# Fitting a nanobody to cyclic pyranopterin monophosphate synthase

Near the end of a helix in cyclic pyranopterin monophosphate synthase sits an arginine, offering both a positive charge and a long hydrocarbon stem. It belongs to a patch of helices, loop and strands on this Terrabacteria group enzyme, our target.

Target sequence: MVDVAGKPITSREALAECVVRMAPPTLRAVREGTPKGDALQVARVAGIMAAKRTSDLIPLCHPLPLASVDIDFEFVKGGVRVLARARVVGQTGVEMEALTAAAVAGLTLIDMTKGIERGVSIESVRLLEKSGGRSGTWKRPAAGGPR

Starting nanobody: QVQLVETGGGLVQPGGSLRLSCTASGFTFDDLYENWVRQAPGKGLEWLSGINDRTGRAYYADSVKGRFTISRDNAKNTLYLQMNSLQPDDTAVYFCAKEGIEYPSGSGNEKVKTYWGQGTQVTVSS

In silico complex, binder last:
């Protein structure tokens, strides 16, 4: 568990993505209906719950009373992009909560579509932005900038 | 302004029934799904049921299958959840959610827009 003694209480926010790749027939099914139902809403609920349970899964994360967790989706070329935003007022950041939410939502998309396409996969899970705290604001460069 | 308004919540005894309604107003868009989700005190969100707007096909979580029925009245732009055999564990705030696609005016990605109501309280107790 990370020691937060002496850190200021601030508004802290993180945005993460999970890109899920799927073939065109599978993507149509996500849009129009899968045999298991609404893949996007089920994934959203799973991701929100995962954010709230991140400290159960990531050993050094503190339990956090999240102020909000928002999950959105975009249809992108060859897949679905999950965008997860977590926010807290507290002494530690929420990067892992956003990442966990995005990842679990992506895994849920795989679960909801695996009967249509066995090869649905997560291409990437990445932090896009963080703000608040001592280190300030960070945004991922669009072209894969500094790592 | 897009609004979703849930009604029909209240206090009911174990074994009783309620029908929730969710009326949409403010605009029309191409819906993908309409869903019911609940949040019990001190617990997380639970997806309950969805209906495909185009086909009318309904889907249920195992926890409510056989007890709850989702339906839609297109003329009234209203979503329903019929809840039978209610038990104390069904006590929660119930939300409806509507999904639709936001199409870009130029190049860009289609975004999934989801609208939530403010919720209606259901309390099951003797």
């Amino acid at each position: 568990m990370v020691d937060v003694a002496g850190k200021p209480i601030t508004s802290r926010e993180a945005l993460a993505e999970c890109v899920v790749r799927m073939a065109p027939p599978t993507l149509r099914a996500v849009r129009e209906g899968t045999p298991k139902g609404d893949a996007l809403q089920v994934a959203r609920v799973a991701g929100i719950m995962a954010a709230k349970r991140t400290s159960d899964l990531i050993p050094l994360c503190h339990p956090l009373p999240l102020a909000s967790v928002d999950i959105d989706f975009e249809f992108v070329k060859g897949g679905v992009r999950v965008l997860a935003r977590a926010r807290v007022v507290g002494q530690t950041g929420v990067e892992m909560e956003a990442l966990t939410a995005a990842a679990v939502a992506g895994l849920t998309l795989i679960d909801m579509t695996k009967g249509i396409e066995r090869g649905v996969s997560i291409e990437s899970v990445r932090l896009l932005e963080k703000s608040g705290g001592r280190s300030g604001t960070w945004k991922r460069p669009a072209a894969g900038g500094p790592r | 302004q897009v609004q979703l308004v849930e009604t029909g919540g209240g206090l009911v005894q174990p074994g009783g029934s309620l029908r929730l309604s969710c009326t949409a107003s403010g605009f029309t868009f191409d819906d993908l799904y309409e869903n019911w989700v609940r949040q019990a005190p001190g617990k997380g969100l639970e997806w309950l049921s969805g209906i495909n707007d185009r086909t009318g096909r309904a889907y249920y979580a195992d926890s409510v299958k056989g007890r709850f029925t989702i339906s839609r009245d297109n003329a009234k732009n209203t979503l329903y959840l019929q809840m039978n055999s209610l038990q104390p564990d069904d006590t929660a705030v119930y939300f409806c959610a509507k999904e639709g696609i936001e199409y870009p005016s130029g190049s860009g990605n289609e975004k999934v827009k989801t609208y939530w109501g403010q919720g209606t309280q259901v309390t099951v107790s003797s």

All structures and binding outcomes here are computed predictions, not measurements. Each round changes the running best. Numbering is sequential along each chain, and residues are the nanobody's unless marked as the target's.

## CDR1, CDR2 and the target loop

Problem 1: What does Y33H, a smaller ring in CDR1, do?

Solution: It outperforms the start in silico and is kept. Tyrosine lies against target G33, G37 and D38, hydrogen-bonding to the backbone of target G37. Histidine still touches target D38 but bonds to the backbone of target E32. The compact, polar ring may fit this helix-to-loop junction better.

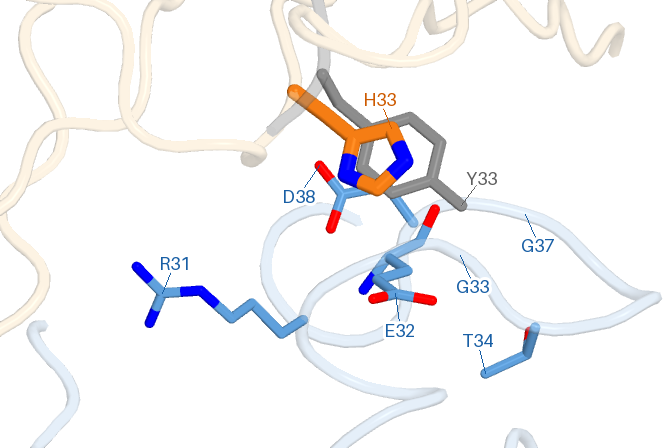
Y33H near target E32, G37 and D38, with the old side chain gray, the new one orange and target residues blue. Here and below, any dashes link polar atoms that lie close in one sampled model; the text goes by what most predictions agree on, which may be fewer bonds.

Problem 2: What about Y59R in CDR2 with P104V in CDR3?

Solution: The predicted effect is positive, and both carry forward. Y59 touches only target G37, whereas arginine spans target P35, K36 and G37 and hydrogen-bonds to the proline's backbone. Position 104 makes no lasting contact either way. Arginine plausibly suits the loop's carbonyl oxygens, though neither change is tested alone.

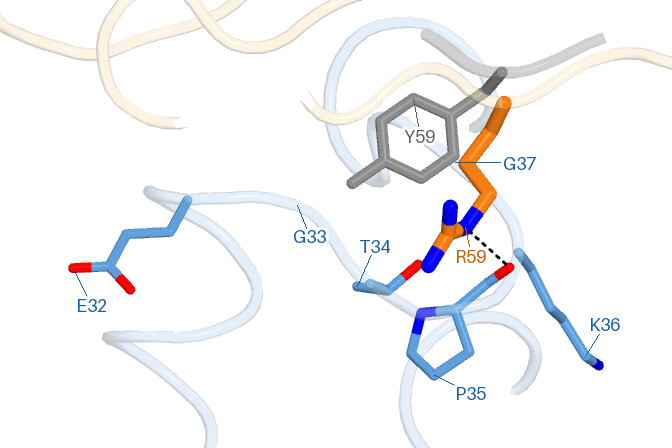
Y59R beside target P35, K36 and G37.

## Around the target's arginines and strands

Problem 3: How do the CDR3 changes E110T and K111A fare?

Solution: They are inferior by the score and are dropped. Threonine keeps the backbone pairing with target F75 but loses glutamate's salt bridge to target R31. Alanine gives up lysine's contact with target D72. Shortening either side chain could be responsible.

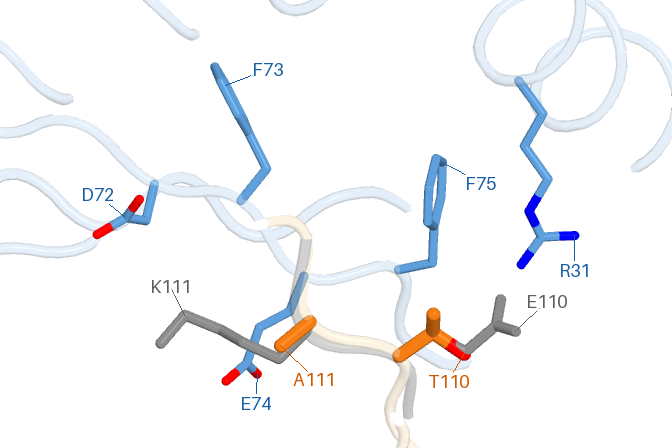
E110T and K111A with target R31, D72 and F75.

Problem 4: What follows from E34Q in CDR1 and T114S in CDR3?

Solution: The pair is predicted to be advantageous and joins the running best. Threonine only grazes target Q41, while serine hydrogen-bonds to it and rests against target R44. Position 34 has no stable contact before or after. Elsewhere, D31 gains a salt bridge to target R31. The smaller serine may aim its hydroxyl better, but the credit cannot be divided.

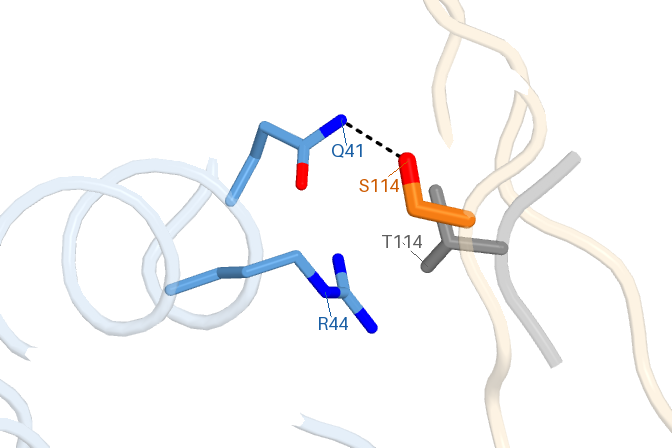
T114S beside target Q41 and R44.

Problem 5: Does D31Y in CDR1 make a difference?

Solution: It is level by the score and is not adopted. Tyrosine loses the salt bridge to target R31 and finds no steady partner. H33 shifts its hydrogen bonding to the backbones of target R31 and G33, which may compensate.

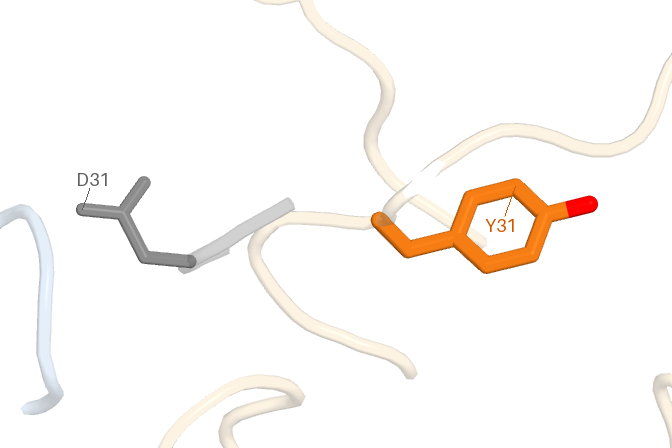
D31Y, with the old binder laid onto the new pose and no target residue near enough to draw.

Problem 6: What happens with V104Y and K111L in CDR3?

Solution: They are predicted to be tolerated, and the running best stands. Tyrosine touches target E74, as valine does. Leucine exchanges lysine's packing against target D72 for glancing contacts along the strands, so the extra hydrophobic surface seems to find little use.

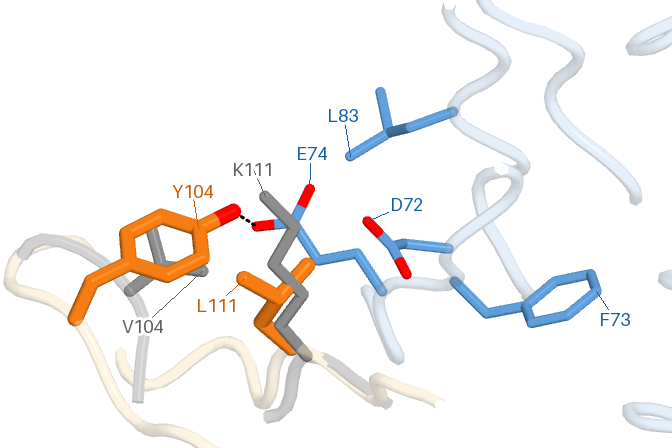
K111L and V104Y near target D72, F73, E74 and L83.

Problem 7: And if K111L comes with S114G instead?

Solution: The predicted effect is neutral, so neither is kept. Leucine now leans on target E74. Glycine loses serine's hydrogen bond to target Q41, but its backbone bonds to target D72. A new salt bridge from E99 to target R44 may also offset the losses.

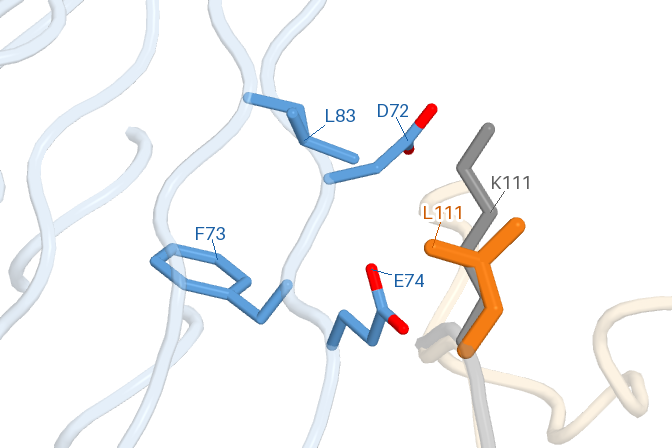
K111L with target D72, F73, E74 and L83.

## The target loop and the helix beyond it

Problem 8: How does R59V in CDR2 compare?

Solution: It ties in silico, and arginine stays. Valine cannot donate the hydrogen bond to target P35, yet it covers target K36 and G37. That bond appears dispensable.

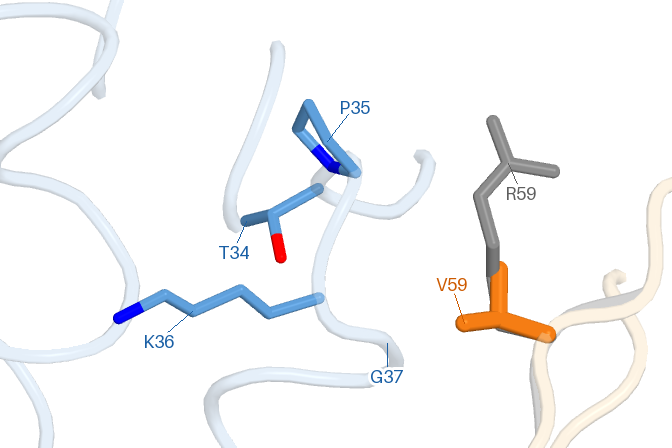
R59V against target T34, P35, K36 and G37.

Problem 9: What comes of N35D in CDR1 with R59S?

Solution: The pair is about equal by the score and is left behind. Aspartate replaces asparagine's hydrogen bond to target D38 with a close approach of two negative charges, perhaps balanced by its new bond to target Q41. Serine loses arginine's backbone bond and merely brushes the loop.

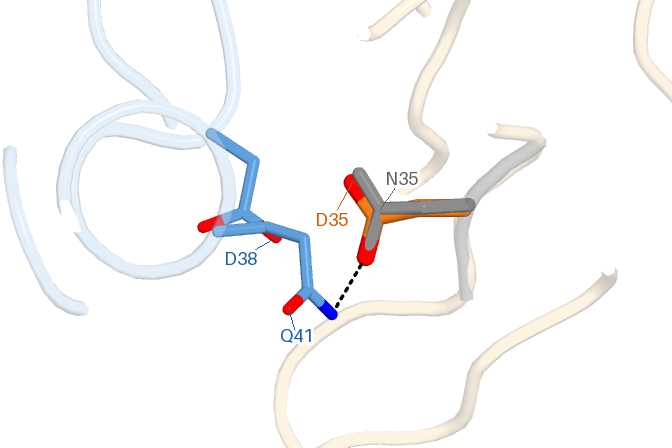
N35D next to target D38 and Q41.

Problem 10: What does E99T do in CDR3?

Solution: It is predicted to be severely damaging and is rejected. Glutamate sits near the like charge of target D38, so removing it looks sensible, and threonine only skims target D38, Q41 and R44. Both D31 and L32 lose hold of target R31, suggesting a wider shift. The local contacts do not explain so large a drop.

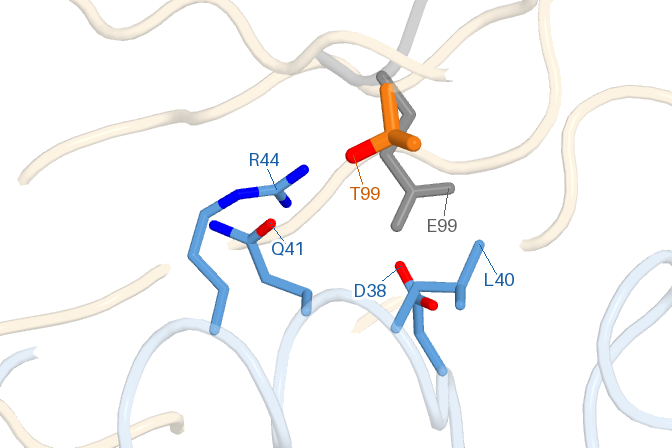
E99T among target D38, L40, Q41 and R44.

Problem 11: How does CDR2 respond to two aromatics, N52Y and R59F?

Solution: The variant matches the running best in silico without replacing it. Hydrogen bonds to the backbones of target E32 and P35 give way to packing, with tyrosine against target E32 and phenylalanine over target G33 and G37. Glycines leave room for a flat ring, which may repay the lost bonds.

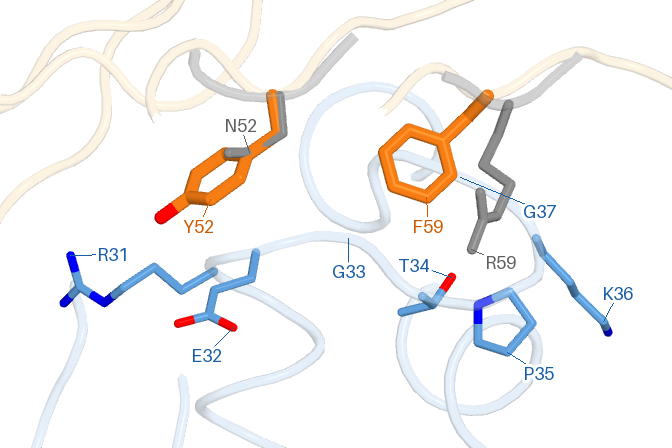
R59F and N52Y near target E32, G33, P35 and G37.

## Across the helices and strands

Problem 12: What if N35D is paired with K111N in CDR3?

Solution: The predicted effect is negligible, and neither carries forward. Aspartate again swaps a hydrogen bond with target D38 for one with target Q41. Asparagine leaves target D72 and lightly touches target F73 and E74, suggesting that position 111 is undemanding.

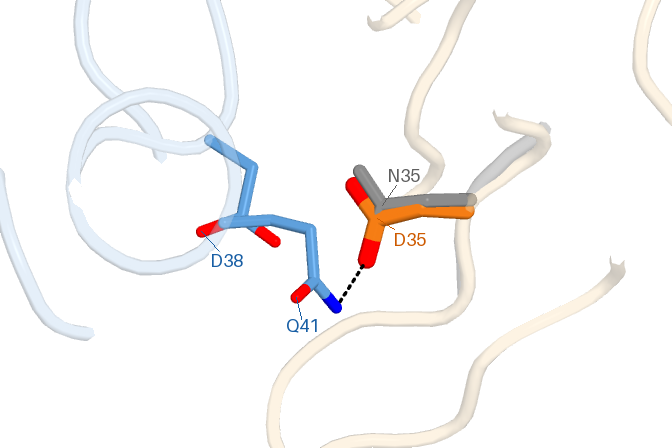
N35D with target D38 and Q41.

Problem 13: What about two CDR3 leucines, K111L and K113L?

Solution: They are far inferior by the score and are discarded. In the running best, K111 touches target D72 and K113 forms a salt bridge with it. The variant cannot be placed reliably, so its contacts are unknown. Since K111L is tolerated in rounds 6 and 7, suspicion falls on K113L, though it is not tested alone.

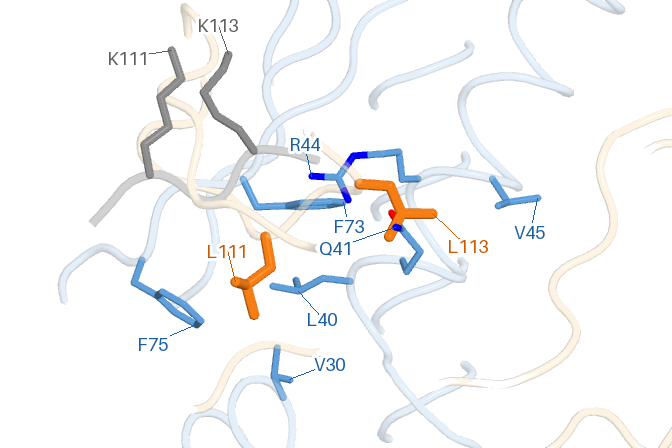
K111L and K113L laid onto the earlier design's pose, with target L40, Q41, R44, F73 and F75.

Problem 14: Does N35Q, one extra methylene in CDR1, matter?

Solution: It underperforms in silico, so asparagine remains. Glutamine keeps the hydrogen bond to target D38 and the contact with target Q41 but no longer packs against the aspartate. The longer side chain may fit less neatly, consistent with the tolerance for the similarly short aspartate in place of N35.

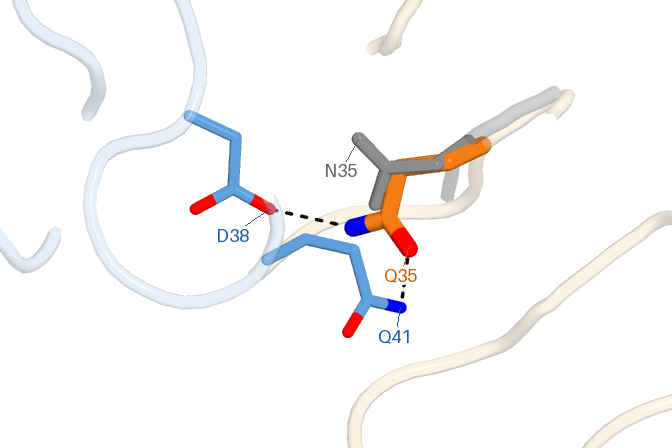
N35Q beside target D38 and Q41.

Problem 15: How do D31F in CDR1 and N109R in CDR3 fare?

Solution: The predicted effect is negative, and both are dropped. Phenylalanine loses the salt bridge to target R31. Arginine trades asparagine's hydrogen bond and packing with target E74 for a salt bridge, but approaches the positive target R81. Given the neutral D31Y result, that repulsion is a plausible, unproven cause.

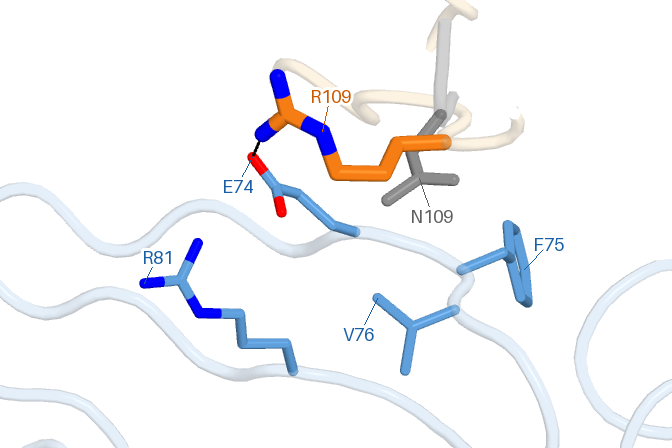
N109R near target E74, V76 and R81.

Problem 16: What does E110M do in CDR3?

Solution: It is predicted to be tolerated, leaving the running best unchanged. Methionine loses the salt bridge but lies against target R31 and preserves the backbone pairing with target F75. Set beside the shorter threonine of round 3, this suggests that reach may matter more than charge.

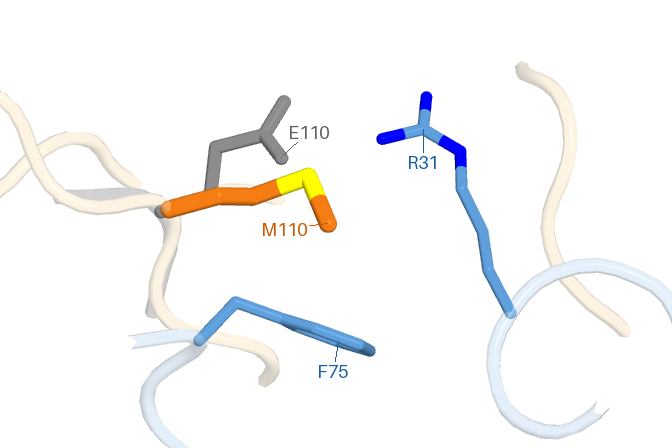
E110M with target R31 and F75.

## The whole interface

The overall best comes from round 4 and carries Y33H, E34Q, Y59R, P104V and T114S. It is far superior to the start by the score, and its interface is predicted with confidence.

Final nanobody: QVQLVETGGGLVQPGGSLRLSCTASGFTFDDLHQNWVRQAPGKGLEWLSGINDRTGRARYADSVKGRFTISRDNAKNTLYLQMNSLQPDDTAVYFCAKEGIEYVSGSGNEKVKSYWGQGTQVTVSS

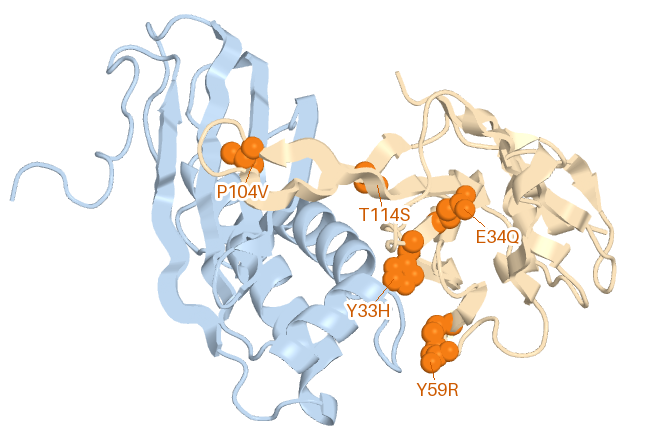
The final complex, with the target pale blue, the binder pale orange and side chains that differ from the start as orange spheres.

The predictions favor a CDR3 that pairs its backbone with the target's strand, E110 with target F75 and V112 with target F73. Around that pairing, they favor a long side chain at 110 reaching target R31 and, judging from paired changes, a neutral amide at 109 and a lysine at 113 facing target D72. Framework V37, L45, W47 and W116 supply hydrophobic cover for a target helix, though none is varied here.

Along the loop and helices, the predictions prefer compact polar residues: histidine at 33, a short side chain such as asparagine at 35, and possibly serine at 114. Positions 31, 52, 59, 104 and 111 accept some variety. The changes to avoid are E99T and the K111L and K113L pair above all, followed by N35Q, E110T with K111A, and D31F with N109R.